# A helical minibinder against an actinomycete anti-sigma factor antagonist

The target was an anti-sigma factor antagonist from Actinomycetes: MCYNLRVTATPPQLSHLIVAADGEVRVALAGEVDLAVADELHRWLTGAAGDHPGLPVVVDMSAVTFIDSSGIRAFVRARADVTAAGCGMRLVNTTGMALRVLQVAGVYTHLSGEPVE

The starting design was a 93-residue minibinder: MSIEEEKRKIREYYKKKFSKFKNGEEVFSYLLKIFDGIPLEKKEKLFSKKEIKEFREWILRKKEKYKNNKNLEFYLGLAVAAGLIIKEILRRP

Structure prediction before any mutation:
């Protein structure tokens, strides 16, 4: 049996991988975070917390190329819900233009944890 | 005022500003025109040359992607993010 998968499918705008290990749940994201993925992102983050009670949810942003206001709202809502569930949530490895958007929107410290003093 | 409330007000401000445009082409062309009108030295106070180039190319890609899209809700969040970056560059002395 041989399937020739001629790829005409549009790659997902945002990909994710969830791995629970070493006392945390890592959610690695790749792509752009905007309105098209905001509801799914919220579900992934709250689901990660629900599946692993008491473990911090660590969102690896290293492959995230851009985030818009809808994505910011999704992260803010998810952080609130994950915190209410007894877990921590923080963004790590934020870089490039995604970092700049979070900084100018005034939410980077809130979503990434403590600033350097 | 909560973070959610502040972000909603920012989104509403830009929604009003961009609602005058016909489609995504006009919105991102407007943003590109403002960005291109800023002196390089001023952009470089906040961003590396690589980041400046990447942001400009990103605006161009969104202009093309949404050029015939008349429903602002599809790209409003993207346009707001770009507007915030541009506003921050312009705010600095």
């Amino acid at each position: 049996m041989c399937y020739n998968l001629r790829v005409t499918a549009t790659p997902p705008q945002l990909s994710h991988l969830i791995v629970a290990a070493d006392g945390e749940v890592r959610v690695a994201l790749a792509g752009e975070v905007d309105l098209a993925v905001a509801d799914e992102l919220h579900r992934w983050l709250t689901g990660a917390a629900g599946d692993h009670p008491g473990l911090p949810v660590v969102v690896d942003m290293s492959a995230v190329t851009f985030i818009d206001s809808s994505g910011i709202r999704a992260f803010v809502r998810a952080r609130a819900d994950v915190t209410a569930a007894g877990c921590g949530m923080r963004l790590v490895n934020t870089t490039g233009m995604a970092l700049r958007v979070l900084q100018v929107a005034g939410v980077y410290t809130h979503l990434s944890g403590e600033p350097v003093e | 005022m909560s973070i959610e409330e502040e972000k909603r007000k920012i989104r509403e401000y830009y929604k009003k500003k961009f609602s005058k445009f016909k489609n995504g082409e006009e919105v991102f062309s407007y943003l590109l025109k403002i960005f291109d009108g800023i002196p390089l030295e001023k952009k470089e106070k906040l961003f590396s040359k690589k980041e400046i180039k990447e942001f400009r190319e990103w605006i161009l890609r969104k202009k093309e992607k949404y050029k015939n899209n008349k429903n602002l809700e599809f790209y409003l969040g993207l346009a707001v993010a770009a507007g915030l970056i541009i506003k921050e560059i312009l705010r600095r002395p």

All structures and binding effects described here were computed, and none was measured.

The binder's fifth helix lay across the target from loop residues Phe66 and Asp68 to a helical surface formed by Met97, Val101, Val104 and Ala105. Its fourth helix and the preceding segment met target Glu32, Phe66, Met97 and Arg100, while its first helix reached target Ser69, Ala105 and His110. Each variant was made from, and compared with, the best design up to that point, called the baseline. All changes were in the binder.

1. Ile3Ser replaced a first-helix isoleucine that rested against target His110. The variant's affinity was estimated to be lower than the baseline's, and the change was dropped. No reliable bound arrangement emerged, so the loss of nonpolar cover for the histidine was only a possible cause.

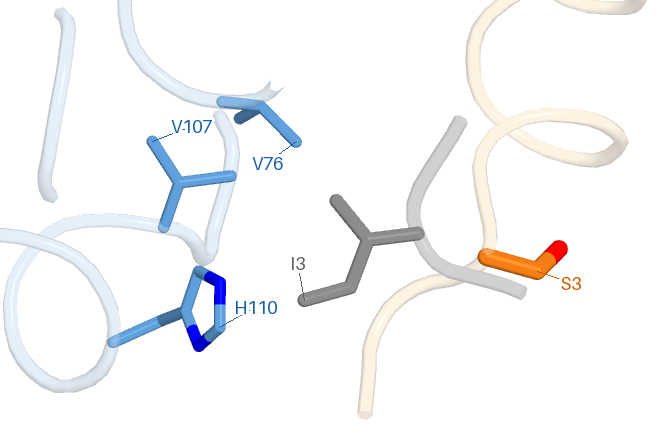
Ile3Ser is shown near target Val76, Val107 and His110, with the old side chain gray, the new one orange and target residues blue. Only one of the repeated predictions is pictured each time, with dashes for its possible hydrogen bonds; only those that persist from model to model count as bonds in the text.

2. Lys62Trp replaced a fourth-helix lysine that formed a salt bridge with target Glu32. Per the model, it probably impaired recognition severely, and lysine stayed. The variant could not be placed with confidence, but a bulky, neutral indole would presumably have been a poor substitute for a positive charge beside the carboxylate.

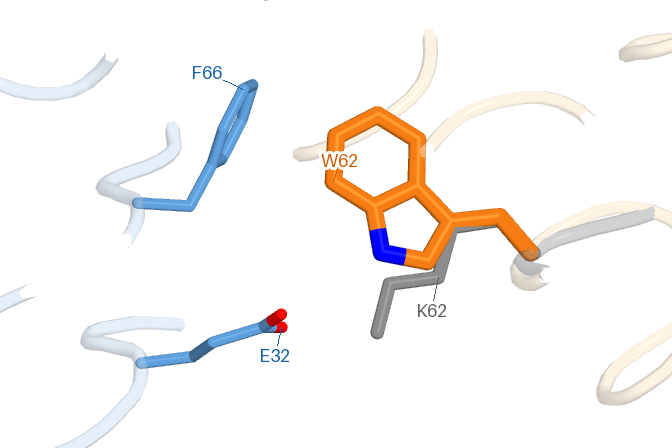
Lys62Trp is overlaid on the earlier design's pose, beside target Glu32 and Phe66.

3. Leu78His altered a fifth-helix residue that lay against target Phe66 and Asp68 and hydrogen-bonded to Asp68 through its backbone. With this change, the binder was predicted to bind far more tightly, and the variant became the baseline. His78 kept the backbone bond, added a side-chain bond to Asp68 and touched target Asp34 instead of Phe66. Elsewhere, binder Glu4 gained contact with target Val76, while binder Arg11 lost its bond to target Ser69 and binder Ala81 left target Val101. A hydrogen-bond donor probably suited these acidic loops better than a hydrocarbon did.

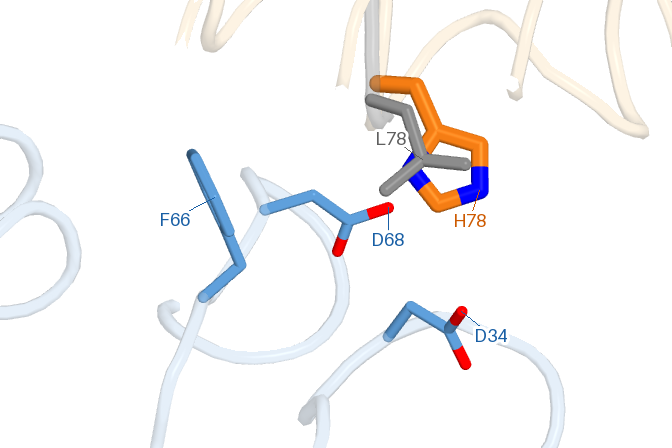
Leu78His is shown with target Asp34, Phe66 and Asp68.

4. Leu84Val shortened a fifth-helix side chain that touched target Ala105. The modelled variant engaged the target much less strongly than the baseline did and was set aside. Val84 met target Val104 instead. Its shorter reach, and perhaps valine's lower preference for helices, may have accounted for the loss.

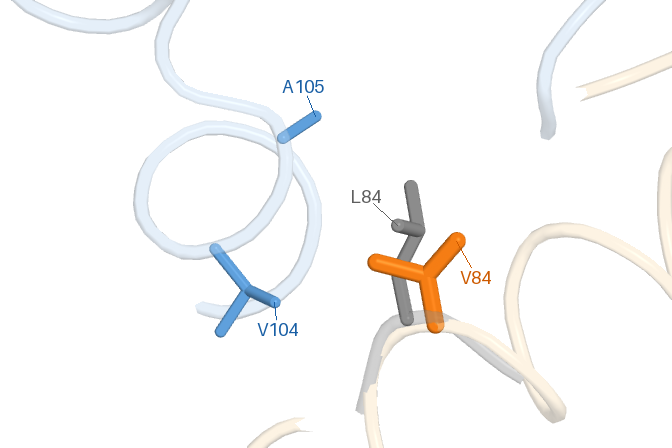
Leu84Val is shown with target Val104 and Ala105.

5. Trp58Phe reduced the fourth-helix aromatic group lying on target Phe66. In the prediction, engagement likely faded, so tryptophan was retained. Phe58 still touched Phe66, but binder His78 lost its side-chain bond to target Asp68 and binder Glu51 left target Met97, while contacts with target Ser69 and Val101 returned. These mixed shifts gave no clear explanation.

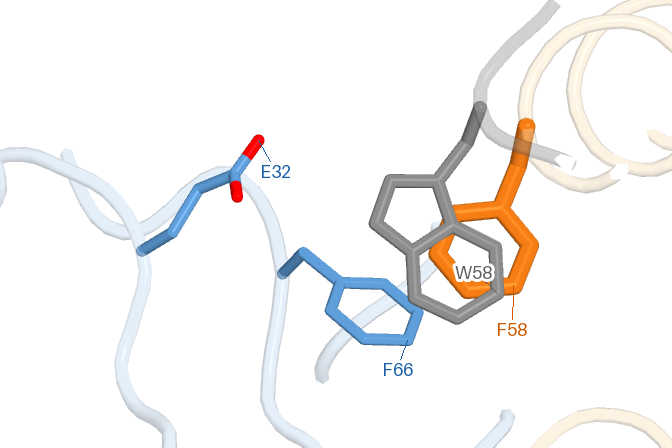
Trp58Phe is shown with target Glu32 and Phe66.

6. Phe47Tyr added a hydroxyl to a binder loop residue nestled against target Met97 and Arg100. Estimated affinity fell below the baseline's, and the change was not kept. Tyr47 held Arg100 but lost Met97, although the fifth helix gained contacts with target Val101 and Val104. The more polar ring may have sat less comfortably beside the methionine.

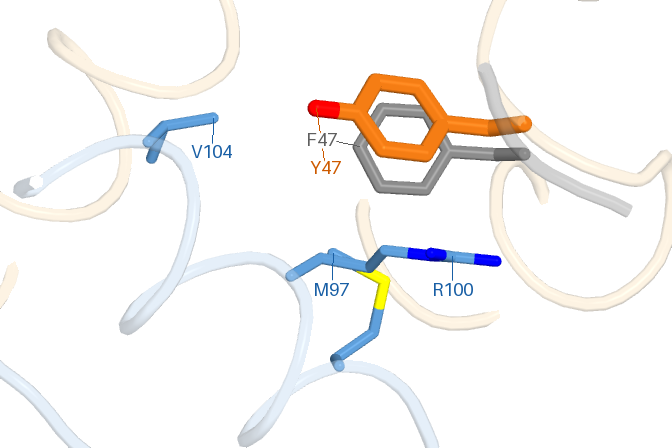
Phe47Tyr is shown with target Met97, Arg100 and Val104.

7. Glu88Ile replaced a fifth-helix glutamate that leaned on target Val104. The model indicated that recognition was probably much impaired, and glutamate stayed. No dependable complex was obtained, leaving it unexplained why a nonpolar residue fared so poorly opposite a valine.

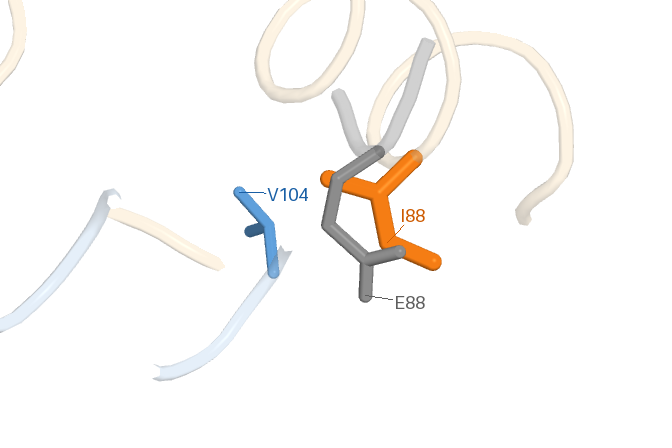
Glu88Ile is shown with target Val104.

8. Ile3Ser was tried again, now in the His78 baseline, where the isoleucine touched target Val76 as well as His110. The binder was predicted to bind far less tightly, and Ile3 remained. Ser3 made no lasting contact, and binder His78 lost its side-chain bond to target Asp68. Serine was probably too small and polar to cover this patch.

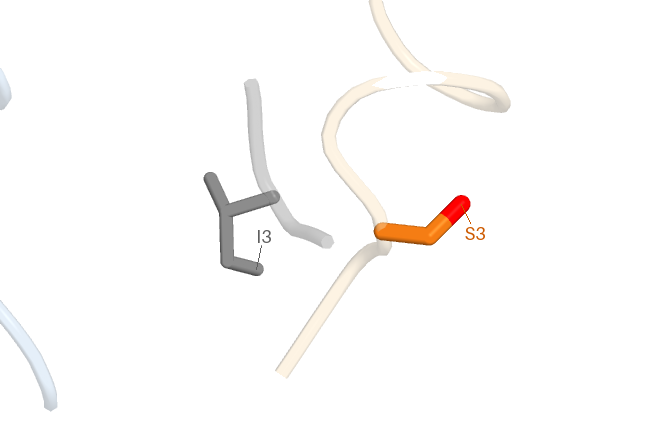
Ile3Ser is shown with the old binder overlaid on the new pose and no target residue near enough to draw.

9. Glu51Leu/His78Asn changed the fourth and fifth helices together. Binder Glu51 had touched target Met97 and formed a salt bridge with target Arg100, while His78 had touched target Asp34 and bonded to target Asp68. The variant was computed to engage the target more strongly and became the baseline. Leu51 gave up the salt bridge and lay against target Gly96 and Met97, Asn78 preserved the hydrogen bonding to Asp68, and binder Leu46 settled against Arg100. Either nonpolar packing or a more compact donor could have helped, and this comparison could not separate them.

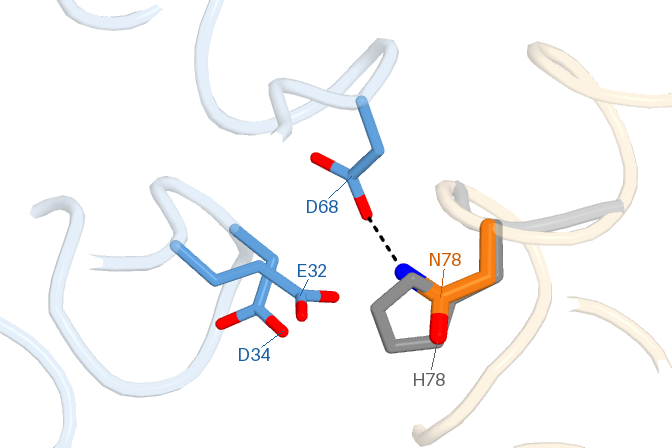
His78Asn is shown with target Glu32, Asp34 and Asp68.

10. Asn78Leu restored the original leucine in place of the asparagine bonded to target Asp68. Predicted engagement faded sharply, and Asn78 was kept. Leucine touched target Phe66 and Asp68 and retained the backbone bond, but could offer none from its side chain. Binder Gly77 also lost a backbone-to-backbone bond with target Ser69, and binder Val80 lost contact with the same serine. The side-chain bond to Asp68 thus seemed to help seat this whole stretch of helix.

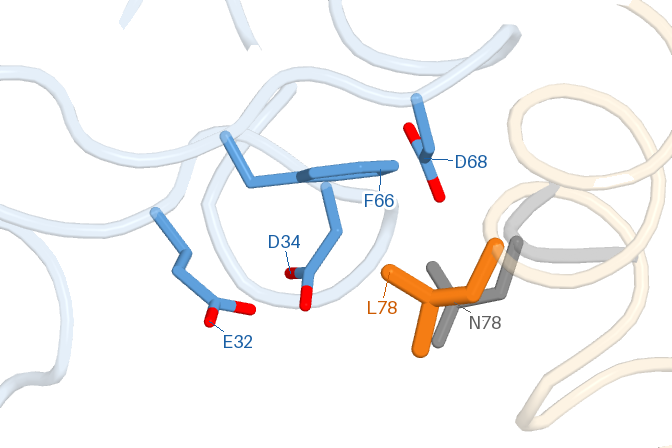
Asn78Leu is shown with target Glu32, Asp34, Phe66 and Asp68.

11. Arg11His/Gly77Ser replaced a first-helix arginine close to the like charge of target Arg73 and the fifth-helix glycine bonded to the backbone of target Ser69. Affinity was estimated to be lower than the baseline's, and neither change was kept. His11 found no stable partner. Ser77 bonded to target Asp68 and Ser70 but lost the backbone link, and binder Glu4 left target Val76. A side chain at position 77 may have hindered the close approach of the backbones, though its effect was not isolated.

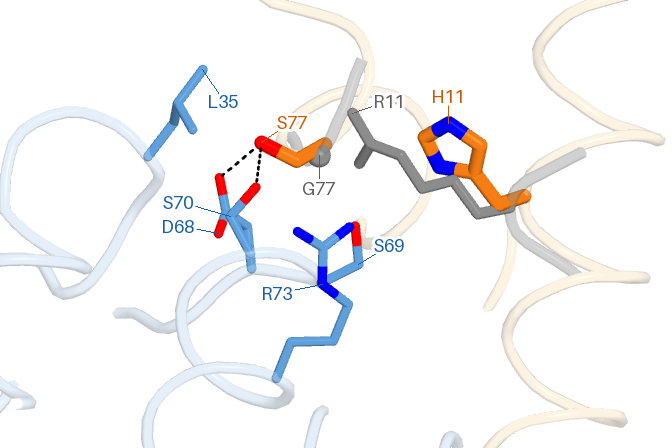
Arg11His/Gly77Ser is shown with target Leu35, Asp68, Ser69, Ser70 and Arg73.

12. Leu51Val shortened the side chain covering target Gly96 and Met97. Per the model, recognition probably suffered greatly, and leucine stayed. Val51 only grazed Met97, and binder Leu46 lost its packing and backbone bond with target Arg100. A short side chain branched close to the backbone apparently lacked the reach to support this edge of the interface.

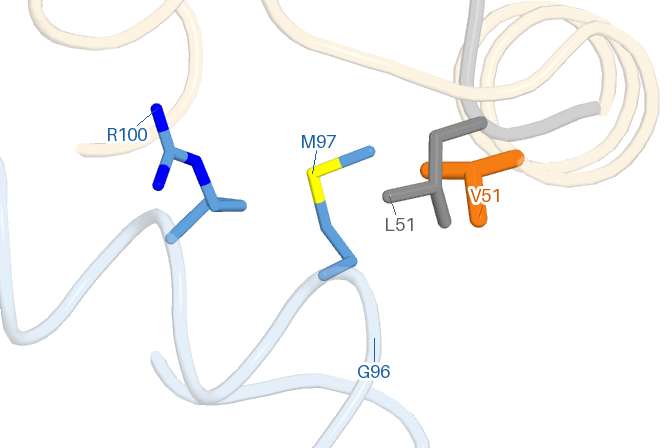
Leu51Val is shown with target Gly96, Met97 and Arg100.

13. Asn78Tyr/Glu88Asp enlarged the residue bonded to target Asp68 and shortened the one touching target Val104. In the model the binder appeared to bind far less tightly, and the pair was discarded. Tyr78 bonded to target Glu32 and Asp34 instead of Asp68, while Asp88 still touched Val104. Binder Leu51 left target Met97, and binder Ala81 traded Asp68 for target Val101. The long phenol may have displaced the helix, but the shorter acid could also have contributed.

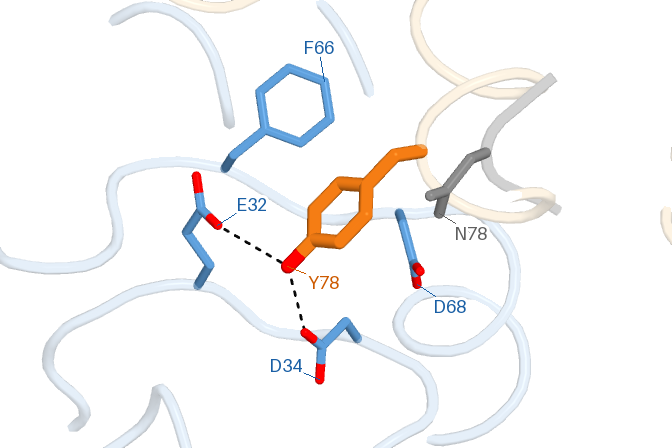
Asn78Tyr is shown with target Glu32, Asp34, Phe66 and Asp68.

14. Lys7Leu replaced a first-helix lysine that hydrogen-bonded to the backbone of target Ala105. Engagement was predicted to intensify, and the variant became the baseline. Leu7 lay against target Ile72 and Val107, and binder Ala81 regained target Val101. Covering these aliphatic side chains was probably worth more than a hydrogen bond from a charged group that is costly to remove from water.

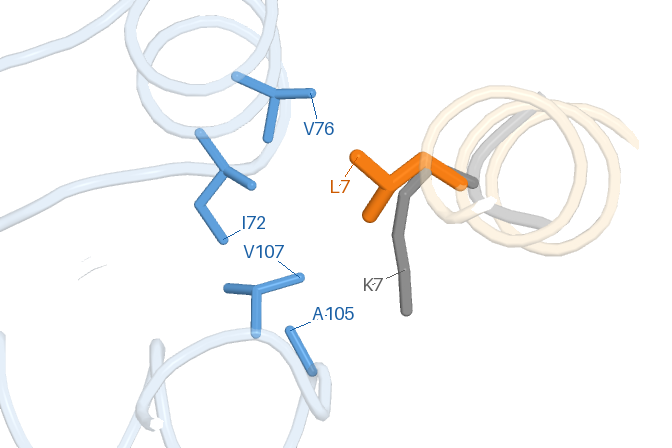
Lys7Leu is shown with target Ile72, Val76, Ala105 and Val107.

15. Val80Leu lengthened a fifth-helix side chain resting on target Ser69. Estimated affinity was far below the baseline's, and valine was retained. The model gave no trustworthy placement. Crowding was a plausible cause, since the two backbones had run close together at Ser69.

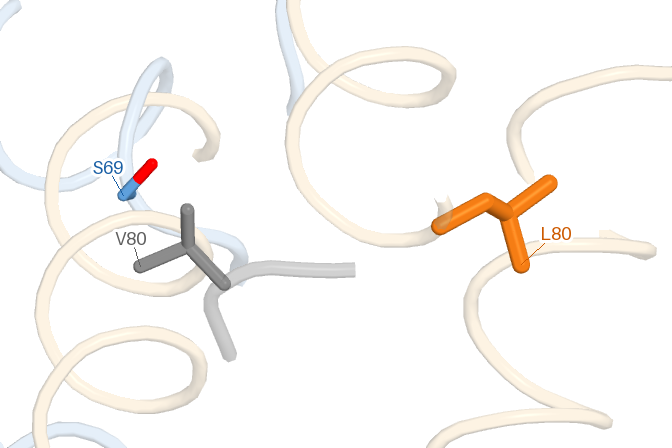
Val80Leu is overlaid on the earlier design's pose, beside target Ser69.

16. Arg11Glu reversed the charge of a residue that only brushed target Ser69 and Ser70. Per the model, it probably left recognition intact, and the baseline stood. Glu11 hydrogen-bonded to Ser69 and formed a salt bridge with target Arg73, but binder Gly77 lost its backbone bond to Ser69. The gains and the loss may have cancelled.

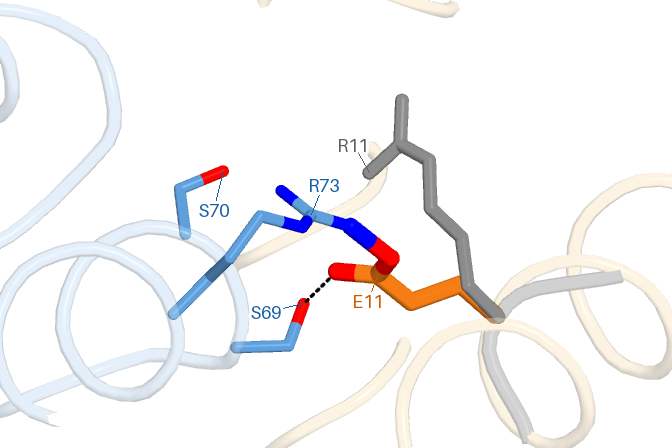
Arg11Glu is shown with target Ser69, Ser70 and Arg73.

17. Leu51Glu returned the original glutamate to the position covering target Gly96 and Met97. The binder was predicted to bind about as tightly, and Leu51 was carried forward. Glu51 still reached Met97 and restored the salt bridge with target Arg100, while binder Ala81 left target Phe66. The tie suggested that His78Asn had supplied most of the gain in variant 9, although the baseline had since changed.

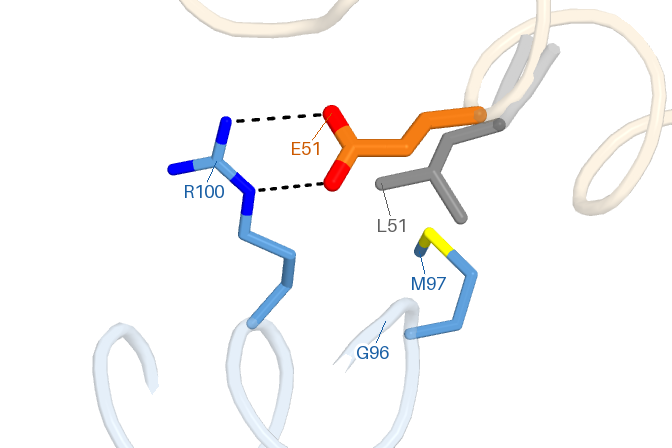
Leu51Glu is shown with target Gly96, Met97 and Arg100.

18. Leu7Ile/Leu84Glu replaced one leucine touching target Ile72 and Val107 and another touching target Ala105. The variant was computed to engage the target much less strongly than the baseline did and was dropped. Its bound position was uncertain. A charge facing a nonpolar surface was a plausible liability, but altered branching at position 7 could not be excluded.

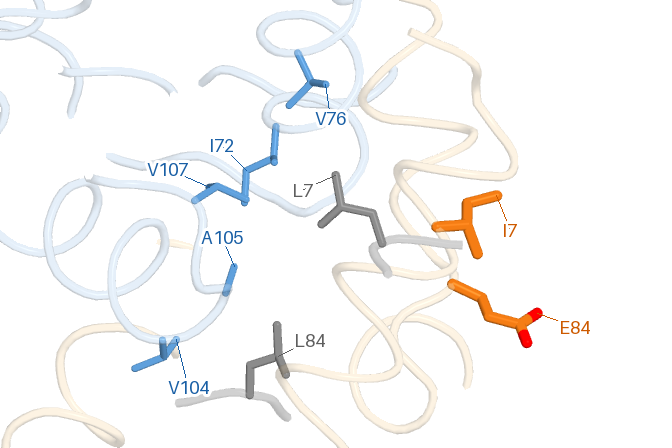
Leu7Ile/Leu84Glu is overlaid on the earlier design's pose, with target Ile72, Val76, Val104, Ala105 and Val107.

19. Trp58Asn replaced the tryptophan that, in this baseline, lay on target Phe66 and hydrogen-bonded to target Glu32. Predicted engagement remained roughly steady, and the baseline was kept. Asn58 still touched Phe66 but made no bond to Glu32. Binder Asn78 replaced binder Ala81 against Phe66, and binder Leu84 reached target Val104. A large ring therefore seemed dispensable, though the contacts did not explain why asparagine was tolerated when phenylalanine had not been.

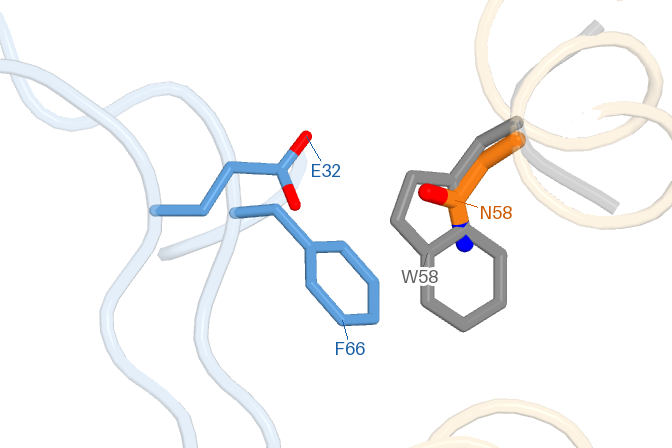
Trp58Asn is shown with target Glu32 and Phe66.

The best design overall was variant 14, which differed from the start by Lys7Leu/Glu51Leu/Leu78Asn. It was predicted to bind far better than the starting design, and its interface was modelled with confidence.

Its sequence was: MSIEEELRKIREYYKKKFSKFKNGEEVFSYLLKIFDGIPLEKKEKLFSKKLIKEFREWILRKKEKYKNNKNLEFYLGNAVAAGLIIKEILRRP

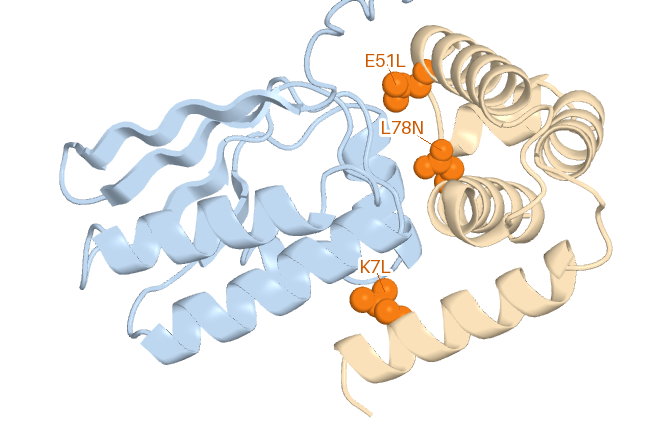
The whole final complex is shown with the target pale blue, the binder pale orange and the side chains of Lys7Leu/Glu51Leu/Leu78Asn as orange spheres.

The predictions favored a compact hydrogen-bond donor at binder position 78, directed at target Asp68. Asparagine and histidine each fared far better than leucine, whereas tyrosine, tried only in a pair, bonded elsewhere and fared poorly. Nearby, the close approach to target Ser69 favored keeping binder Val80 and, less certainly, Gly77 rather than enlarging them.

Against the target's helices, the predictions mostly favored nonpolar side chains of sufficient reach: binder Ile3 on target Val76 and His110, Leu7 on target Ile72 and Val107, Phe47 on target Met97 and Arg100, and Leu84 on target Ala105. Binder position 51 accepted leucine or glutamate, both long enough to meet Met97. Hydrophobicity alone was no guide, since binder Lys62, paired with target Glu32, and binder Glu88 were strongly preferred to the hydrophobic replacements tried. Binder positions 11 and 58 allowed some latitude, accepting glutamate and asparagine respectively without gain. The other changes to avoid were serine at 3, tyrosine at 47, phenylalanine at 58 and valine at 51 or 84.